# Tuning a minibinder against an EthD family reductase

The target, an EthD family reductase from Halieaceae: MYCMTVEYPKTDNSTFDYDYFRDHHVPLCVHLFADHGYVGAVMRSHGGKKPGAGDLNWVAIDLLFESKDKLQEALAGGGAEVSADVPNYTNVKPHMSFSEVTLYLV

The starting 78-residue minibinder: SEARKEFLLDIRDDMLELLLAMREDEVEEYRERAAESGEEDESEDVEEEVKALPERFEELAEKFLKNFDKVFDKRFNN

Predicted structure:
């Protein structure tokens, strides 16, 4: 199982429309990645809405895929539309990374 | 606006760099396996597999960029 992590750092003059992200952008990502081995996501935020003390990011989300190959396929197929939606909710350039899931406990 | 165009193009470049980084990680994994085996014949087999990785990446990168150009044109040049 492979993970793509997207983080939106809080900086001076940064803005983030959390309601648009939760209600429009996240469903768009799920729709575009559904046929590319998407298996789940974990969205993490502190305080949920606006910059709070102690938060480094507006939002951080982990997107889980069946394999690295499936993540690559998803970015090639849906990454452009996902990217084009970003200006609709933030002026923050997302920090994107990948990692292997080495332990998953429920 | 021009600022919005630049912002979106920066995201395009970062996502392409992510794809490139995943490909380079695969190359390193193949080379580590060859080094652990210590055999010259397996080194040649790894080299053939490493040669195939750029073709798979080229297909993925080309698909991403083609889709990006469509979305970018629709948003800014309609």
């Amino acid at each position: 199982m492979y993970c793509m992590t997207v983080e939106y750092p809080k900086t001076d003059n940064s803005t983030f429309d959390y309601d648009y992200f939760r209600d429009h952008h996240v469903p768009l990502c799920v729709h575009l990645f559904a046929d590319h081995g998407y298996v789940g996501a974990v969205m993490r935020s502190h305080g949920g809405k606006k910059p709070g003390a102690g938060d480094l990011n507006w939002v951080a989300i982990d997107l889980l895929f069946e394999s690295k190959d499936k993540l690559q396929e998803a970015l090639a197929g849906g990454g452009a539309e996902v990217s084009a939606d970003v200006p609709n909710y933030t002026n923050v350039k997302p920090h994107m990374s990948f990692s292997e899931v080495t332990l998953y406990l429920v | 606006s021009e600022a919005r165009k630049e912002f979106l193009l920066d995201i395009r470049d970062d996502m392409l760099e992510l794809l490139l980084a995943m490909r380079e990680d695969e190359v390193e994994e193949y080379r580590e396996r060859a080094a652990e085996s210590g055999e010259e014949d397996e080194s040649e087999d790894v080299e053939e597999e490493v040669k195939a990785l750029p073709e798979r990446f080229e297909e993925l990168a080309e698909k991403f960029l083609k889709n990006f150009d469509k979305v970018f044109d629709k948003r800014f040049n309609n």

The target site comprises a helical stretch from Lys68 to Pro87, a loop from Thr90 to Pro94, and strand residues including Met4, Met96 and Phe98. Two binder helices lie against it. All structures and binding outcomes here are computed, not measured.

## Step 1: L19Y/N67F

Problem: Does a new aromatic ring on each helix help?

Solution: The variant scores below the start. Tyr19 keeps leucine's partners, while Phe67 trades a hydrogen bond to target Ala76's backbone for packing against Gly77 and Ala80, possibly a poor exchange.

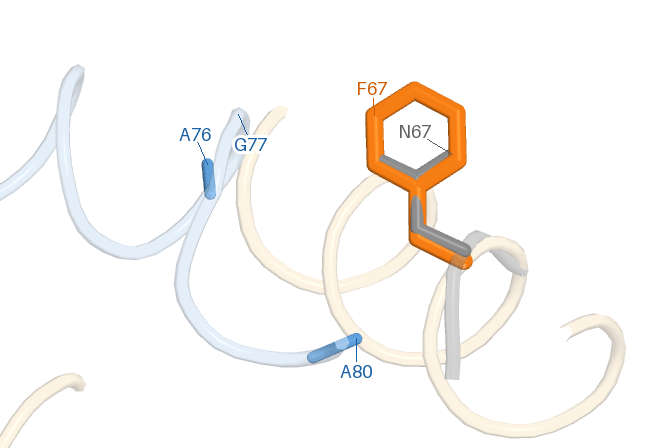
N67F (old side chain gray, new orange) beside target Ala76, Gly77 and Ala80 (blue). Throughout, dashed lines are the polar contacts of just the one model drawn; some don't hold up in repeat predictions, and the text doesn't count them.

## Step 2: F68V/V71K

Problem: What if helix 2 loses a ring and gains a charge?

Solution: It underperforms in silico. Val68 still meets target Ala80, but Lys71 gives up Ala84 while forming a salt bridge with Glu81, which may not repay the lost packing.

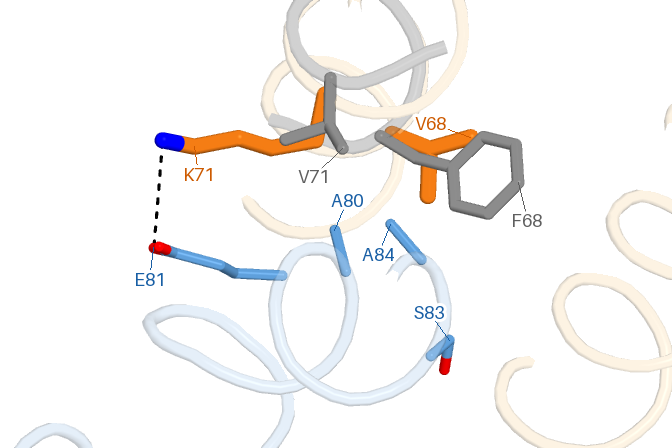
F68V/V71K near target Ala80, Glu81 and Ala84.

## Step 3: F7L/F64W/N67R

Problem: Should bulk shift from helix 1 to helix 2?

Solution: A weaker binder is expected. Trp64 adds target Leu75 and Arg67 pairs with Glu81, but the smaller Leu7 loses Val86 and Val92, perhaps underfilling that site.

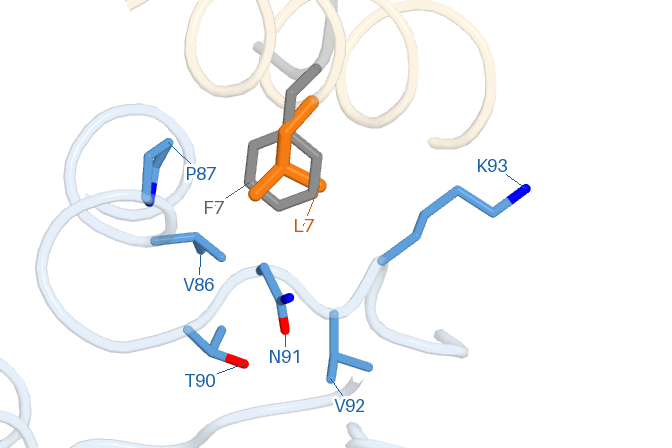
F7L beside target Val86, Pro87 and Val92.

## Step 4: F7R/L8M/D14E/L19I

Problem: How do these helix 1 changes fare?

Solution: They score below the start. Although the longer Glu14 reaches target Met96, Ile19 loses Gln72, and Arg7 keeps only Asn91 of phenylalanine's partners. A flexible, charged chain probably replaces that ring poorly.

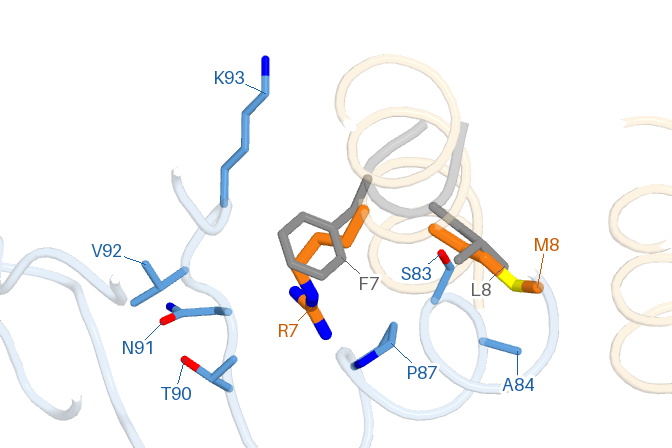
F7R/L8M near target Ala84, Pro87 and Asn91.

## Step 5: R4M/L18F/A21E

Problem: Does helix 1 benefit from a central ring and altered charges?

Solution: This design outperforms the start in silico and is carried forward. Phe18 keeps leucine's strand contacts and adds target Leu75, plausibly filling a hydrophobic space. Binder Met4 settles against target Pro87, which arginine only grazed, and Glu21 retains Phe98. No change can be credited alone.

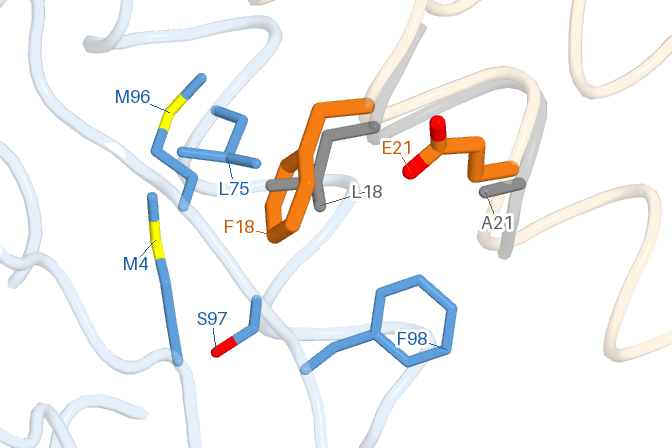
L18F/A21E beside target Met4, Leu75, Met96 and Phe98.

## Step 6: I11F/M22W/F64Y

Problem: Is there room for larger side chains on both helices?

Solution: The result scores far below the best design so far. Phe11 loses target Val86, and Trp22 loses Leu71 and Phe98. Both find other partners, and Tyr64 adds target Ala76, but the helix 1 rings may fit poorly.

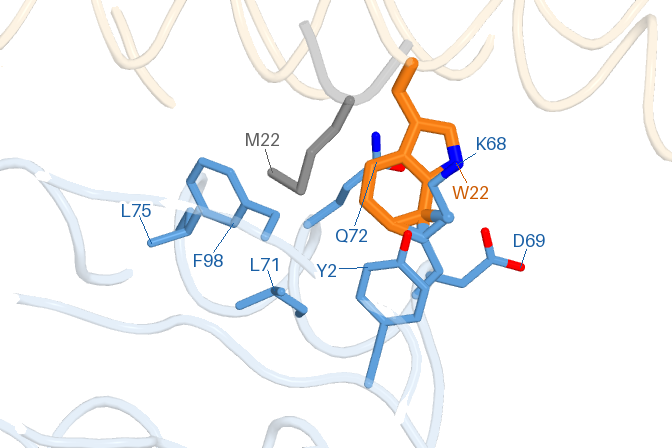
M22W near target Tyr2, Leu71 and Phe98.

## Step 7: L8A/E21K/R56Y/N67Y

Problem: What follows from a truncation, a charge reversal and two tyrosines?

Solution: A much weaker binder is expected. Previously, Leu8 rested on target Ala84 and Pro87, Glu21 touched Phe98, and Arg56 and Asn67 made polar links. The variant cannot be placed reliably, so the cause stays open.

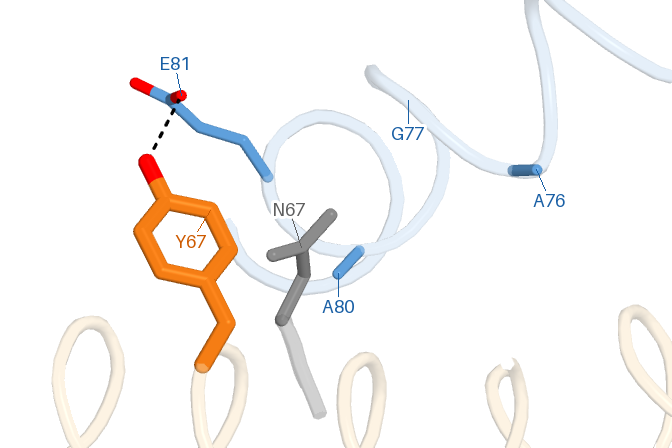
N67Y with target Ala76, Gly77 and Ala80.

## Step 8: D14W/R56L

Problem: Can hydrophobic residues replace a charge on each helix?

Solution: They underperform badly in silico. Trp14 gains packing but forfeits the salt bridge to target Lys93, and Leu56 abandons the one to Asp69. Tryptophan's bulk or the lost pairing could be responsible.

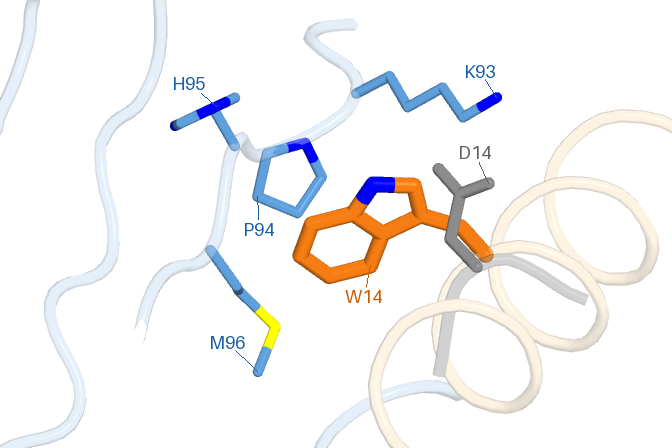
D14W beside target Lys93, Pro94 and Met96.

## Step 9: D14S/E21A/M22L/F64Y

Problem: What about shorter side chains on helix 1 and a hydroxyl on helix 2?

Solution: The design scores about level and is not kept. Ala21 and Leu22 preserve the packing. Ser14 drops the salt bridge to target Lys93, while Tyr64 hydrogen-bonds to Ser83, so effects may cancel.

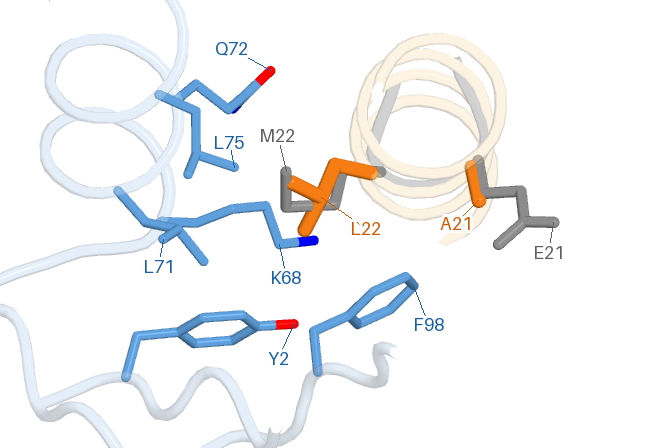
E21A/M22L near target Lys68, Leu71 and Phe98.

## Step 10: L8E/E21D/K63W

Problem: Do acids on helix 1 combine well with tryptophan on helix 2?

Solution: The combination scores far below the best design so far. No dependable binding arrangement emerges. Placing a charge where Leu8 covered nonpolar target Ala84 and Pro87 is one possible cause.

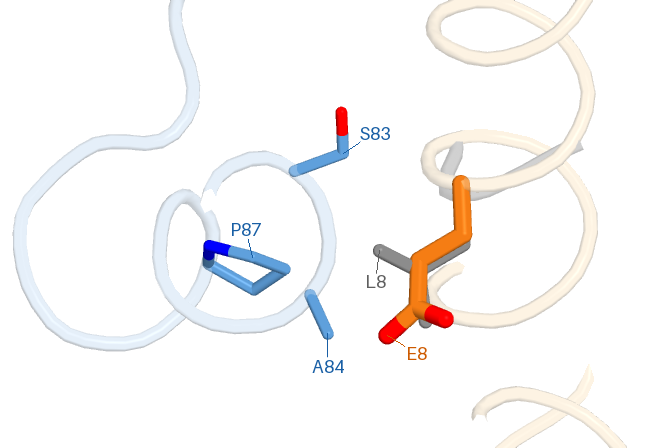
L8E with target Ser83, Ala84 and Pro87.

## Step 11: L19F/E26W

Problem: Are rings useful farther along helix 1?

Solution: This is expected to be a weaker binder. Phe19 adds target Ala76, and Trp26 replaces a like-charge approach to Asp69 with packing. These gains do not explain the result, though binder Leu8 loses target Ala84.

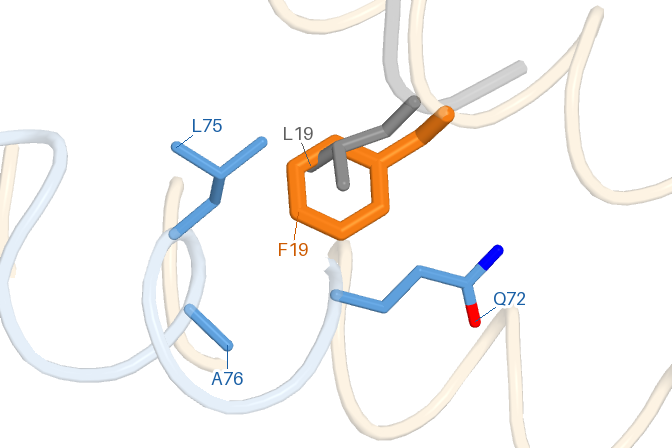
L19F beside target Gln72, Leu75 and Ala76.

## Step 12: F7N/L19F

Problem: Can a helix 1 ring move from position 7 to 19?

Solution: The move underperforms in silico. Phe19 again reaches target Ala76, but Asn7 offers only a hydrogen bond to Asn91's backbone, probably too little to replace phenylalanine's broad packing.

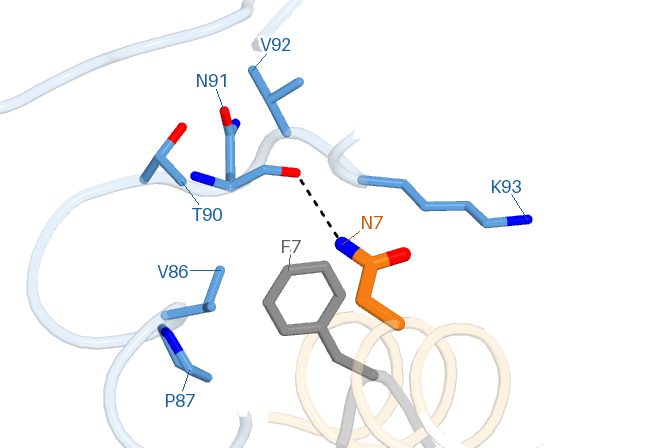
F7N near target Pro87, Asn91 and Lys93.

## Step 13: D14S/K63R/V71L/F72W

Problem: What does serine at 14 achieve alongside larger helix 2 residues?

Solution: The set scores above the best design so far and is kept. Leu71 rests on target Ala80 and Glu81, where valine hardly reached, which may help. Arg63 stays on target Ala76, Trp72 makes no lasting contact, and Ser14 shows that the Lys93 salt bridge can be spared.

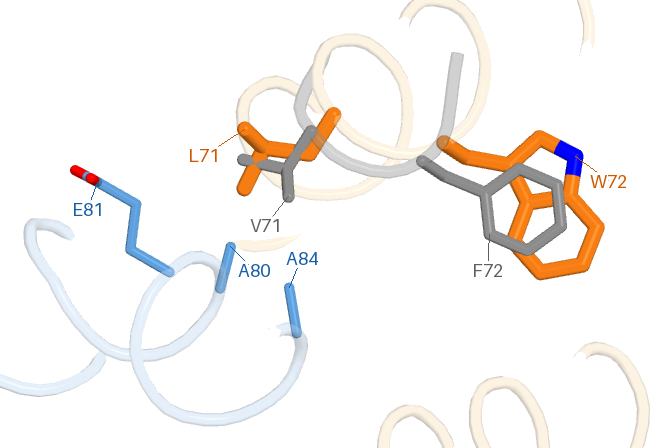
V71L/F72W with target Ala80, Glu81 and Ala84.

## Step 14: F7W/I11L/E29K

Problem: How does helix 1 take a bigger ring, an isomer and a reversed charge?

Solution: It underperforms heavily in silico. Trp7 loses target Asn91 and Val92, Leu11 leaves Ser83 and Val86, and Lys29 has no steady partner. Binder Phe18 also changes neighbors, suggesting that the helix shifts.

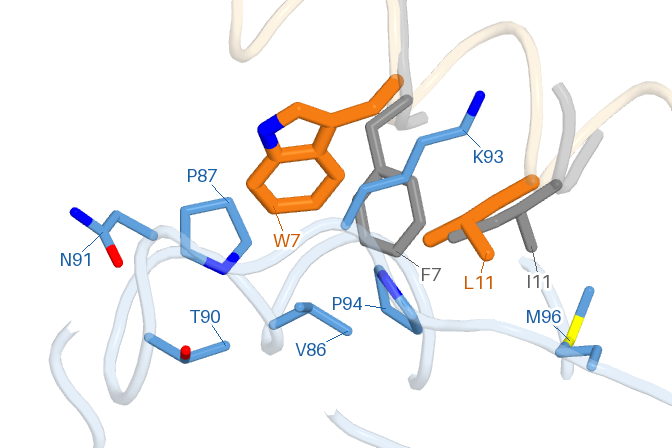
F7W/I11L near target Val86, Pro94 and Met96, with the old binder overlaid on the new pose.

## Step 15: M4R/M15F/D25E/R63K

Problem: What happens when two reversions accompany larger residues at 15 and 25?

Solution: Weaker binding is predicted. Arg4 and Phe15 gain contacts and Lys63 keeps target Ala76, but Glu25 loses the salt bridge to target Lys68, perhaps because its length spoils the geometry.

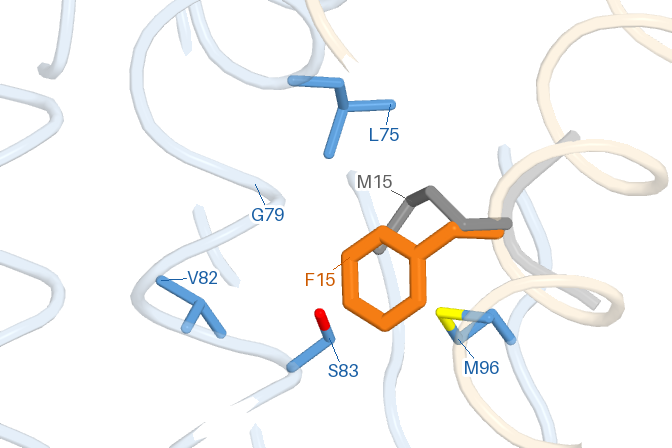
M15F beside target Leu75, Gly79, Ser83 and Met96.

## Step 16: P54N/F64Y

Problem: Does helix 2 profit from losing proline and gaining a hydroxyl?

Solution: A stronger binder is expected, and both changes stay. Tyr64 still lies over target Gly79 and Ala80 and adds a hydrogen bond to Ser83. Asn54 has no steady target partner, but removing proline may ease the helix.

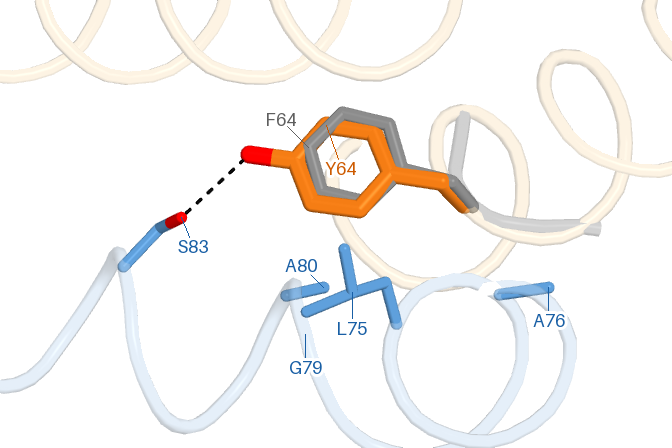
F64Y near target Gly79, Ala80 and Ser83.

## Step 17: I11F/F18S

Problem: Can a helix 1 ring sit at 11 instead of 18?

Solution: This variant scores far below the best design so far. Phe11 adds target Pro94 and Met96, but little Ser18 retains only Phe98, probably leaving a hydrophobic gap.

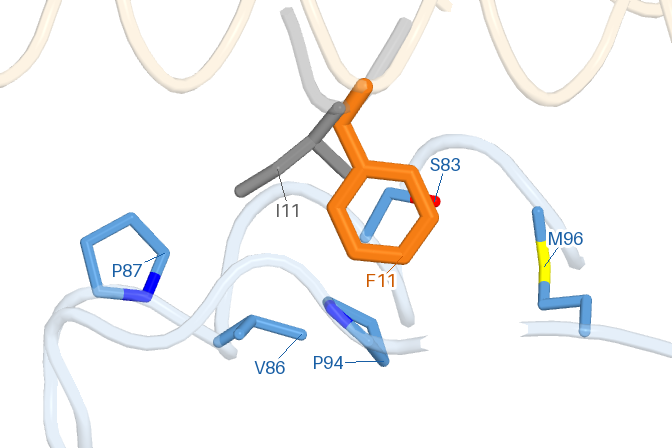
I11F beside target Ser83, Val86, Pro94 and Met96.

## Step 18: R23N/E42D

Problem: Do shorter polar residues in helix 1 and the loop matter?

Solution: The pair outperforms the best design so far in silico and is adopted. Asn23, like arginine, only brushes target Gln72, and neither acid at 42 holds the target. The contacts do not explain the gain.

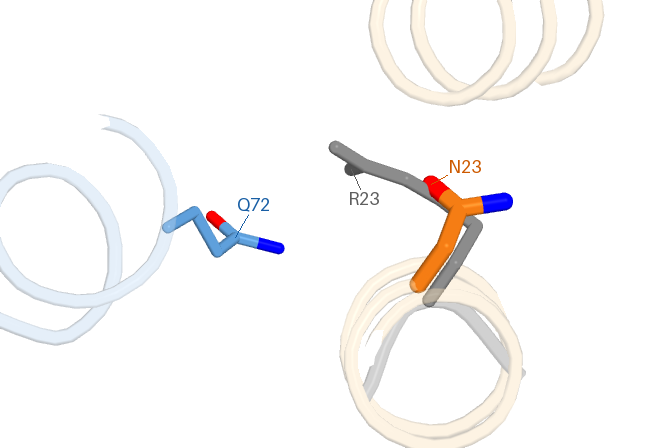
R23N near target Gln72.

## Step 19: E26M/L60A/R63E

Problem: What comes of moving an acid to helix 2 and trimming a leucine?

Solution: Predicted binding is essentially unchanged, so the changes are dropped. Met26 replaces an acid near target Asp69 and packs against Lys68 and Gln72. Possibly offsetting this, Ala60 loses packing and Glu63 cannot pair with target Glu73 as arginine did.

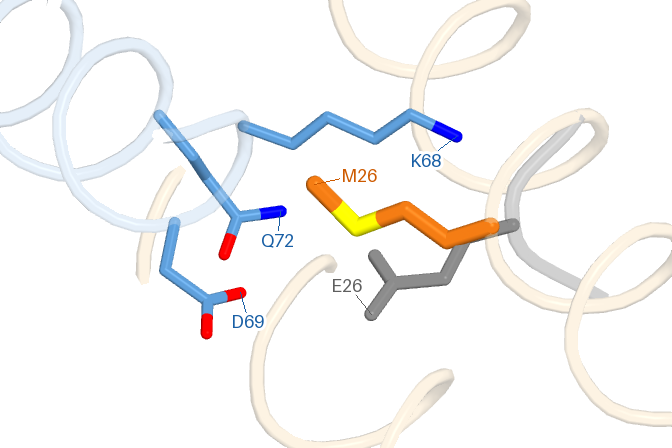
E26M beside target Lys68, Asp69 and Gln72.

## The final design: R4M/D14S/L18F/A21E/R23N/E42D/P54N/K63R/F64Y/V71L/F72W

The overall best comes from step 18 and scores far above the start: SEAMKEFLLDIRDSMLEFLLEMNEDEVEEYRERAAESGEEDDSEDVEEEVKALNERFEELAERYLKNFDKLWDKRFNN

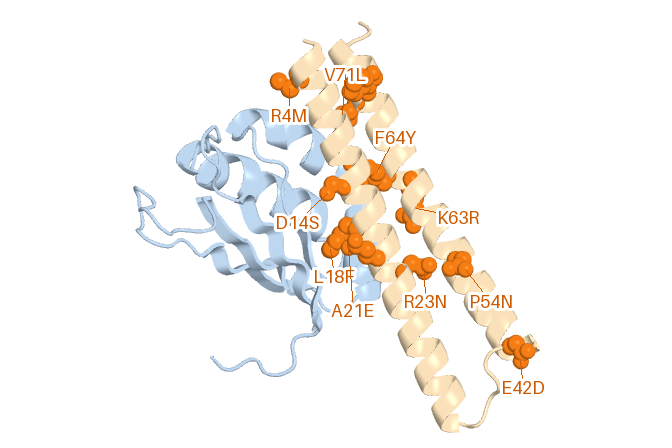
The final complex, with the target pale blue, the binder pale orange and changed side chains as orange spheres.

## What this target wants

The predictions favor a closely fitted hydrophobic face on helix 1. Binder Phe7 covers the target from Val86 into the loop, and Phe18 spans target Leu75 and the strands. Medium-sized Leu8, Ile11, Met15, Leu19 and Met22 complete the binder's face.

On helix 2, they favor Tyr64, whose ring covers small target residues while its hydroxyl reaches Ser83, and leucine at 71. Binder Asp25, Arg56 and Arg63 complement target Lys68, Asp69 and Glu73, while serine suffices at 14.

Designs fare worse in silico when they replace Phe7, shrink or charge Leu8, put serine at 18, or add rings at 11, 19, 22 or 67. Because changes always come in groups, these preferences are inferences, but together they suggest that fit matters more than added bulk.